User: The target is an archaeal lipocalin/cytosolic fatty-acid binding domain-containing protein: MSEITEGTWFAYQLTASRGGRSHNEPSIEKYTVAKIDGDSVTVKLEVNAVPKGELHTTKDCGSYIFSLEGLEKKGAENIKTQFGHVYANIYEFNGGGRSERVFLGKDNVVFRDVRTVMQEDGSLYTENRELCWTSMKL
The starting design is a 93-residue minibinder: SIVDQKLEKIKNMVKNIDYNSSEQLHKLMAHITAVRNNYDLTIPQLKYLIAIVKEFLKRLEAVKQTKAIKEFIEFAKNTIAFLEGELAEAEAQ

Structure prediction before any mutation:
């Protein structure tokens, strides 16, 4: 079964950089779909198993986590992942000193999310989230 | 090299963490996945990382088998399988 339901979780390896240099220790962000009420979704976030709060999302989000609102489909490519090679649709936004790229695979699963924010000093802060573990059968 | 330093850190974490600490296990997972994701590993480095993750698996199998430990066992097995595939590809060249 390849459906996102209550109790489904996704673990993303977070790597951050600023000005092209590694920023902070790597960490694991675990998102658990805690409640589905119609189209509304409550997602619990843990960082390295430490609770960090809740997100309120919808079923329209990739993995029920990553909003595609305002992103434009720009293509698709095969990407190499821990789960093998995956065909992913690429959704992008770029504007206002910020960008996001979402790699959306089969069954509404986000395999990679890359966010960039221009800092006041002109450097780029980038967060790369790579799916590394999930309760879903992939 | 930077990769060798990261591999040695991972090896030391496998040896030294508290396997009852979910936080320490997740930090170890983060280091393993980061080195795998961010670098093209040489054949010696792949062999070394495989050995490290096999030791991690062995230690996970030796502690109380909670749901969390069983999930880390699955992570370790999947990581070994991925890395062995990478090694086989590299050696076929």
């Amino acid at each position: 079964m390849s459906e996102i339901t209550e109790g489904t979780w996704f673990a993303y390896q977070l790597t951050a950089s600023r000005g092209g240099r590694s920023h902070n220790e790597p960490s694991i962000e675990k998102y658990t779909v805690a409640k589905i009420d119609g189209d509304s979704v409550t997602v619990k976030l843990e960082v390295n198993a430490v609770p960090k709060g809740e997100l309120h999302t919808t079923k329209d989000c990739g993995s029920y986590i990553f909003s595609l609102e305002g992103l434009e489909k720009k293509g698709a490519e095969n990407i190499k992942t821990q789960f093998g090679h995956v065909y992913a649709n690429i959704y992008e936004f770029n504007g206002g000193g910020r960008s996001e790229r979402v790699f959306l695979g089969k069954d509404n699963v986000v395999f990679r999310d890359v966010r960039t924010v221009m800092q006041e000093d002109g450097s780029l802060y980038t967060e790369n989230r790579e799916l590394c573990w999930t309760s879903m059968k992939l | 090299s930077i990769v060798d330093q990261k591999l040695e850190k991972i090896k030391n974490m496998v040896k030294n963490i508290d396997y009852n600490s979910s936080e320490q296990l997740h930090k170890l997972m983060a280091h393993i996945t980061a080195v795998r994701n961010n670098y093209d590993l040489t054949i010696p480095q792949l062999k070394y990382l495989i050995a490290i993750v096999k030791e991690f698996l062995k230690r996970l199998e030796a502690v109380k088998q909670t749901k969390a430990i069983k999930e880390f066992i699955e992570f370790a097995k999947n990581t070994i399988a991925f890395l062995e595939g990478e090694l086989a590809e590299a050696e076929a060249q």
Where do they meet?

Advisor: The binder's helix 2 lies across target strand residues Q13, S27, I28, C132 and W133, and loop residues E25, P26, N48 to V50 and Q82. Helix 4 reaches target W133, K80 and Q82, while K9 in helix 1 forms a salt bridge with target E25. All structures and outcomes here are predicted rather than measured, and real binding may differ.

User: Would you expect E23D to help this binder engage the target?

Advisor: No, it should hinder engagement severely. E23, in helix 2, rests against target V50, and with aspartate the binder has no reliable placement. The shorter side chain may fall short of the valine. The starting design remains the reference, the best so far, on which each round builds.

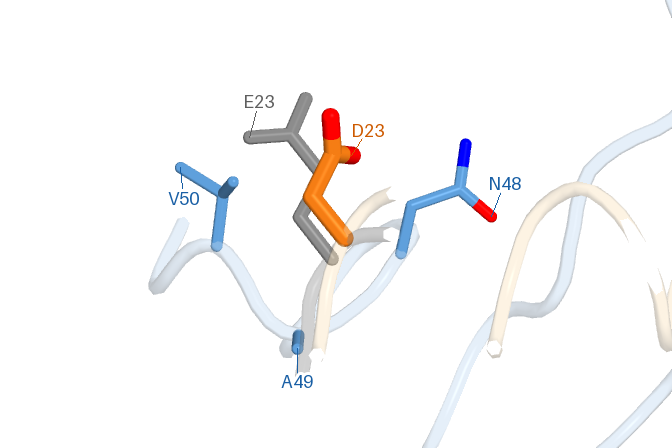
E23D beside target N48, A49 and V50, with the old side chain gray, the new one orange and target residues blue. Each close-up shows one of several predicted models, with close polar atoms joined by dashes; a bond that most other predictions lack is treated as absent in the text.

User: Does E23R/A30L render the binder less effective?

Advisor: Yes, it is predicted to be far less effective. A30, in helix 2, nestles against target P26, S27 and I28, where leucine may be too bulky. No dependable complex emerges, and this round cannot separate the two changes.

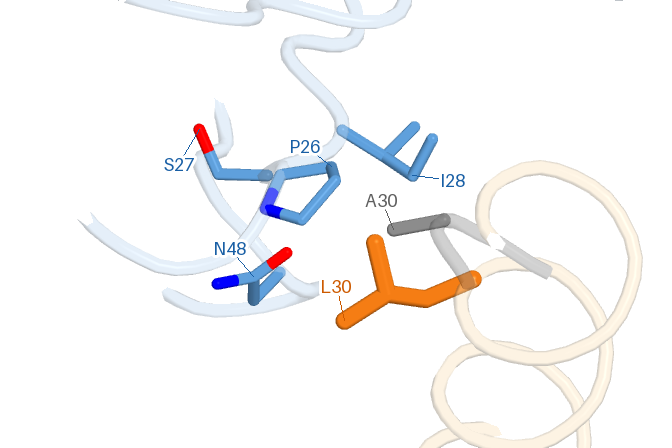
A30L with target P26, S27, I28 and N48.

User: Could H26E/R36I weaken the interaction?

Advisor: Unlikely; it should stay similar, so the reference stands. In helix 2, E26 keeps the histidine's contacts with target N48 and A49, loses target I28 and hydrogen bonds to the A49 backbone. I36 still touches target Q82 without arginine's hydrogen bond, and binder N37 gains contact with target E130. Gains and losses may cancel.

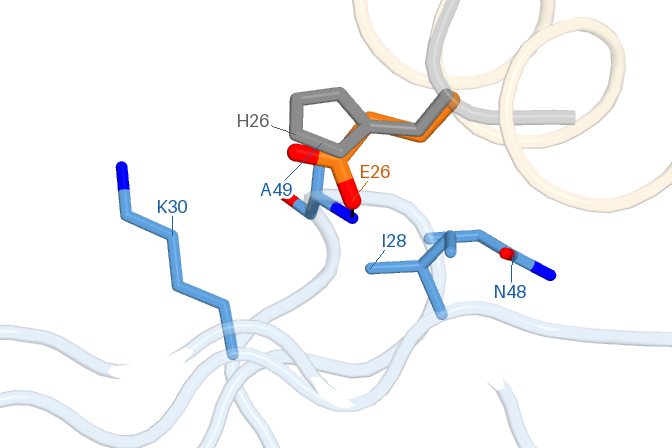
H26E with target I28, K30, N48 and A49.

User: Would the E23A variant outcompete the reference for the target?

Advisor: No, it is expected to lose. Alanine removes the charge and most of the side chain that lies against target V50. Either could matter, but the modelled placement is too uncertain to tell.

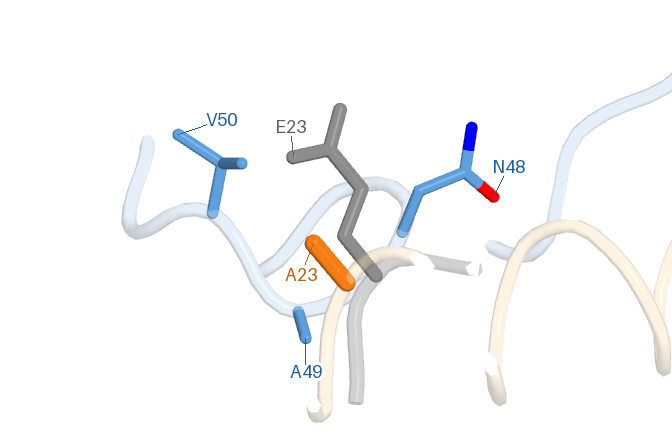
E23A with target N48, A49 and V50.

User: Relative to the reference, is A30L alone a tighter or a looser binder?

Advisor: Much looser, by prediction, with no trustworthy bound arrangement. This change is therefore harmful even without E23R. Alanine's methyl group probably fits against target P26, S27 and I28 with little room to spare.

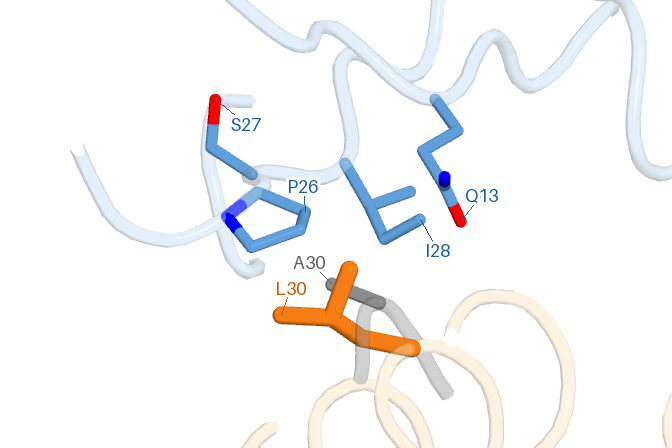
A30L with target Q13, P26, S27 and I28.

User: Would you expect N38Q to help engagement?

Advisor: Yes, it should help, and this variant becomes the reference. Both amides at this helix 2 position only graze target T15. Glutamine reaches farther, but the contacts do not explain the gain.

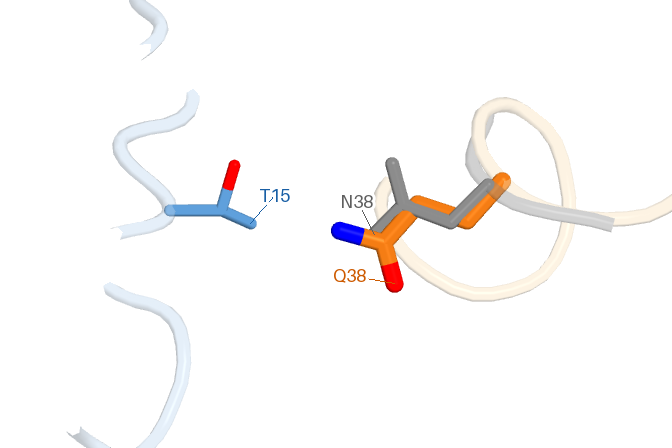
N38Q with target T15.

User: Does H31K make the binder less effective?

Advisor: Yes, far less effective in the prediction. H31, in helix 2, hydrogen bonds to target E25 and leans on target P26. With lysine, the binder finds no convincing position. Although a positive charge might seem suited to glutamate, a flexible chain probably cannot replace the ring's shape and bonding geometry.

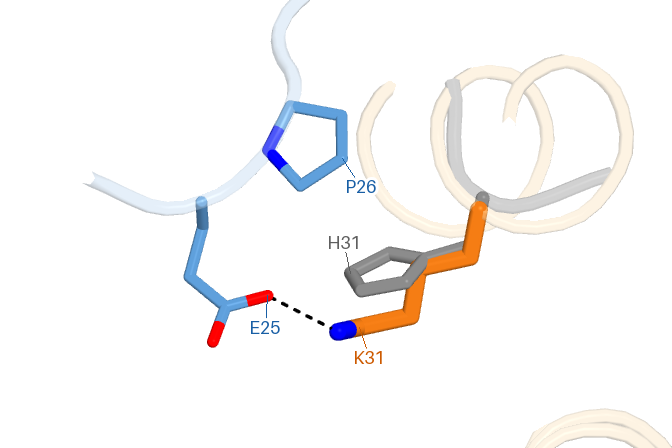
H31K with target E25 and P26.

User: Could S22M/F72V weaken the interaction?

Advisor: Unlikely; it should strengthen it greatly, and both changes join the reference. In helix 2, S22 skims target A49, while M22 also skims target N48. In helix 4, F72 has no consistent target contact, while V72 brushes target W133. Binder H26 loses target I28. These light contacts hardly explain so large a gain, and neither change can be credited alone.

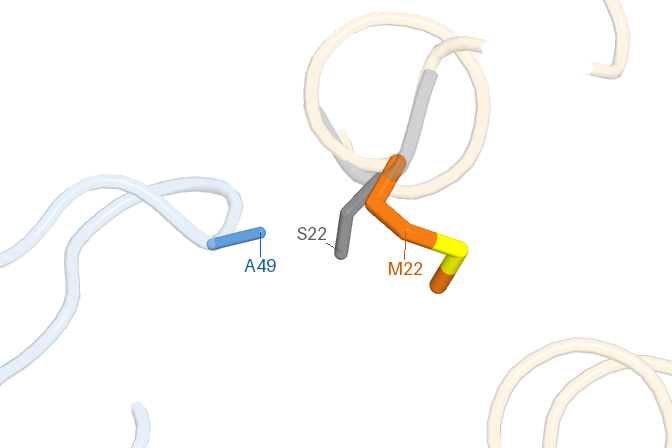
S22M with target A49.

User: Would T33N/V72F outcompete the reference?

Advisor: No, it is predicted to lose heavily. T33, in helix 2, touches target Q13 and C132; asparagine adds a hydrogen bond to the former but leaves the latter. Restoring F72 removes the light touch on target W133. Binder F75 also loses W133, and binder R36 loses its packing against target Q82. The new bonding, including a link from the binder's A30 backbone to target Q13, apparently cannot compensate.

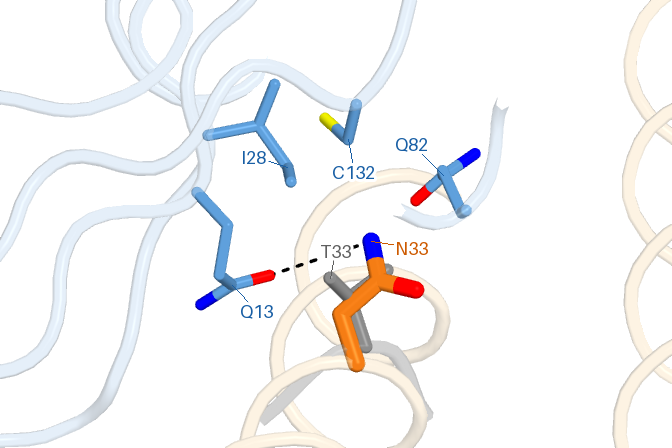
T33N with target Q13, I28, Q82 and C132.

User: Is E23R on its own tighter or looser than the reference?

Advisor: Looser, as modelled. Arginine lies against target V50 just as glutamate does, so the contacts leave the loss unexplained. The reversed charge or extra bulk may suit this loop less well.

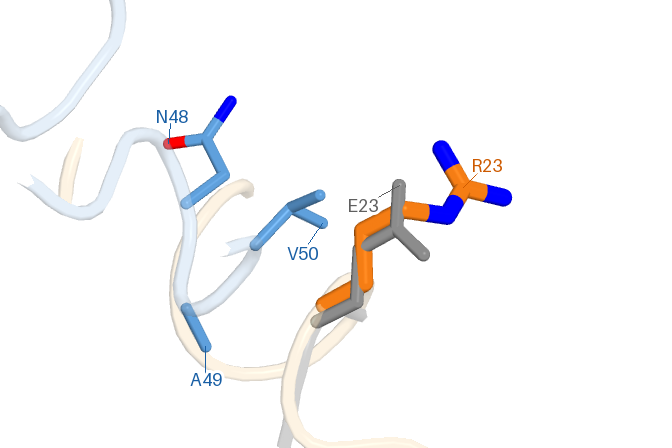
E23R with target N48, A49 and V50.

User: Would you expect E23H/E71V to help the binder engage?

Advisor: No, it should hinder engagement greatly. H23 keeps target V50 and adds a hydrogen bond to the target's N48 backbone. In helix 4, V71 retains glutamate's contact with target W133. The contacts show no clear cause, though losing either negative charge might matter.

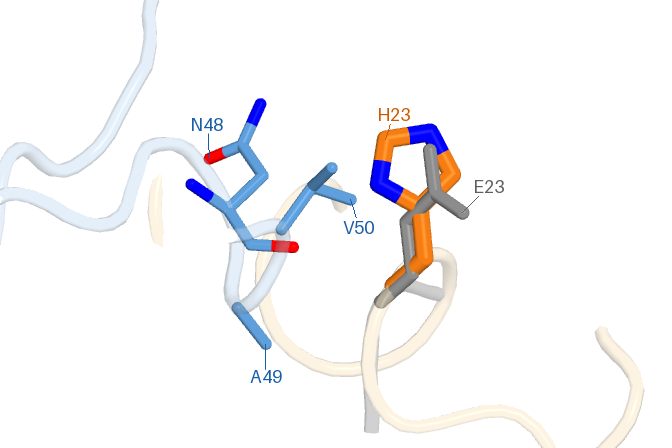
E23H with target N48, A49 and V50.

User: Does N37D render the binder less effective?

Advisor: Yes, it is expected to be much less effective. Both side chains, in helix 2, make only glancing contact with target Q13 and E130. Aspartate has nearly the same shape as asparagine, so repulsion from target E130 is a plausible cause.

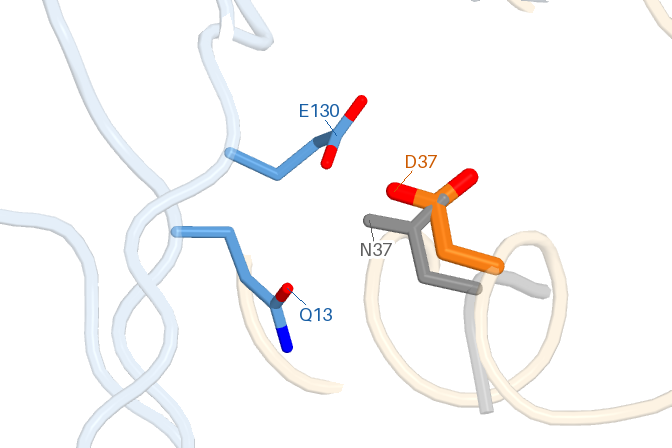
N37D with target Q13 and E130.

User: Could A30I/E86D weaken the interaction?

Advisor: Yes, it should weaken it sharply, and no reliable complex is predicted. Isoleucine may crowd target P26, S27 and I28, as leucine seems to. In helix 4, E86 forms a salt bridge with target K80 that the shorter aspartate might struggle to keep. Their separate effects are unknown.

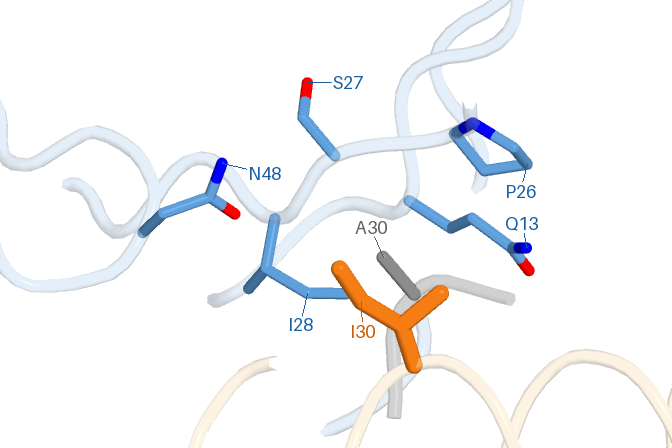
A30I with target Q13, P26, S27, I28 and N48.

User: Would T33S outcompete the reference?

Advisor: Yes, it is predicted to, and it is carried forward. Serine stays against target Q13 but loses target C132. Meanwhile, binder H26 reaches target W133, and binder E71 forms a salt bridge with target K30. Dropping threonine's methyl group may let the helices settle more favorably.

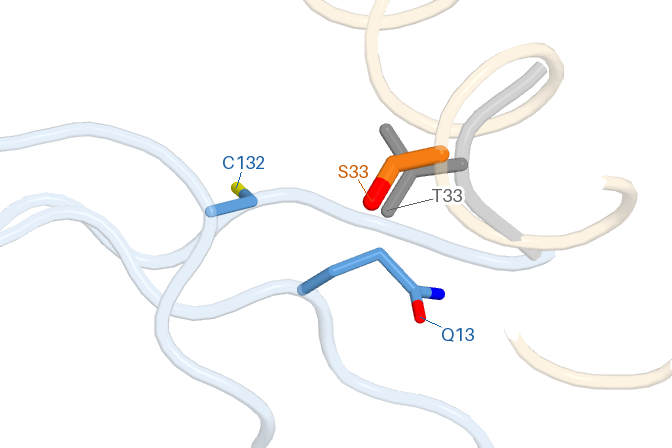
T33S with target Q13 and C132.

User: Relative to that reference, is M29I tighter or looser?

Advisor: Tighter, by prediction, so it is kept. Isoleucine preserves methionine's contacts from helix 2 to target I28 and W133. Binder H26 gains a hydrogen bond to the target's A49 backbone, binder Q38 gains one to target T15, and S33 meets target C132, although E71 loses target W133. The stiffer, branched side chain may seat the helix better.

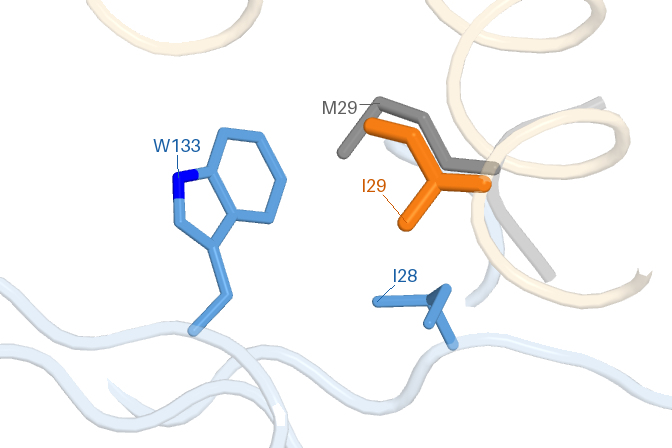
M29I with target I28 and W133.

User: Would you expect A30Y/R36H to help engagement?

Advisor: No, it should be a major hindrance. Tyrosine keeps alanine's neighbors and adds target Q13, while H36 touches target Q82 without arginine's hydrogen bond. Binder K9 and H31 both lose their bonds to target E25, and E23 leaves target V50. The large ring may wedge the surfaces apart, though its effect is not isolated.

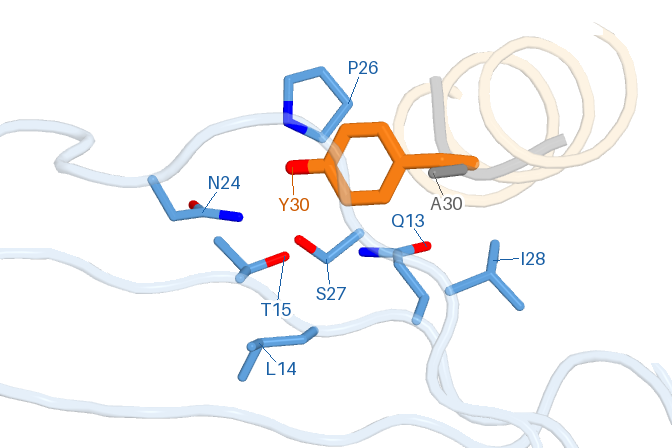
A30Y with nearby target residues, including Q13, P26, S27 and I28.

User: Does A34N/R36I render the binder less effective?

Advisor: No, it is predicted to be more effective, and both changes are kept. In helix 2, N34 retains alanine's contact with target P26 and adds a hydrogen bond to target T15, plus one from its own backbone to target Q13. I36 touches target Q82 but gives up the hydrogen bond, while binder S33 gains one to that residue. Binder Q38 loses its bond to target T15. The new polar network may explain the gain, but neither change appears alone.

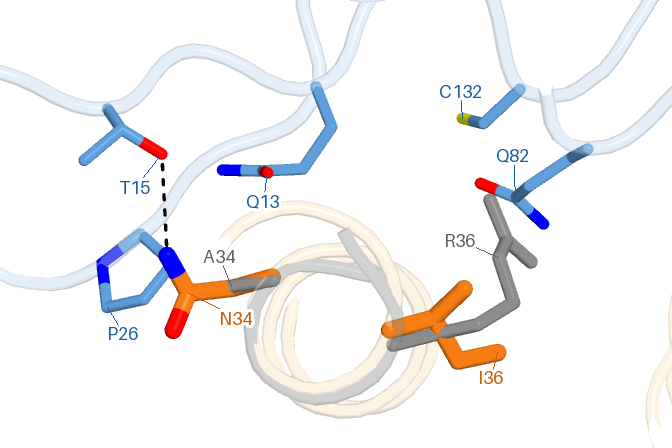
A34N/R36I with target Q13, T15, P26, Q82 and C132.

User: Which design ranks best overall?

Advisor: The one carrying S22M/M29I/T33S/A34N/R36I/N38Q/F72V, which is predicted to bind far better than the start, with a confidently modelled interface: SIVDQKLEKIKNMVKNIDYNSMEQLHKLIAHISNVINQYDLTIPQLKYLIAIVKEFLKRLEAVKQTKAIKEVIEFAKNTIAFLEGELAEAEAQ

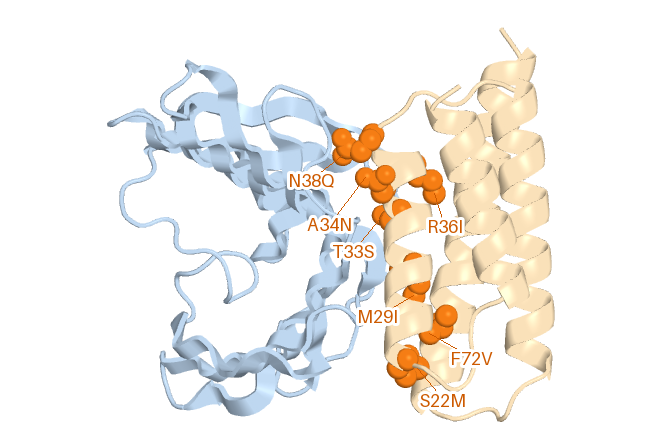
The whole final complex, with the target pale blue, the binder pale orange and side chains that differ from the start as orange spheres.

User: What does this target want from a binder?

Advisor: The predictions favor a closely fitting helix 2: tiny A30 against target P26 to I28, hydrophobic I29 against target I28 and W133, and the H31 ring joining K9 at target E25. They favor small, polar S33 and neutral amides at binder positions 34, 37 and 38, facing target Q13, T15, Q82 and E130. Binder E23, H26 and K27 cover the target's N48 to V50 loop.

From helix 4, E71, V72 and F75 gather around target W133, F82 meets target Q82, and acidic E86 pairs with target K80. M22 with V72, and N34 with I36, are supported only as pairs.

In the binder, the predictions disfavor bulk at position 30, lysine at 31, a negative charge at 37 and every variant tried that replaces E23. An added hydrogen bond is no guarantee of improvement, so each change is best judged across the whole interface.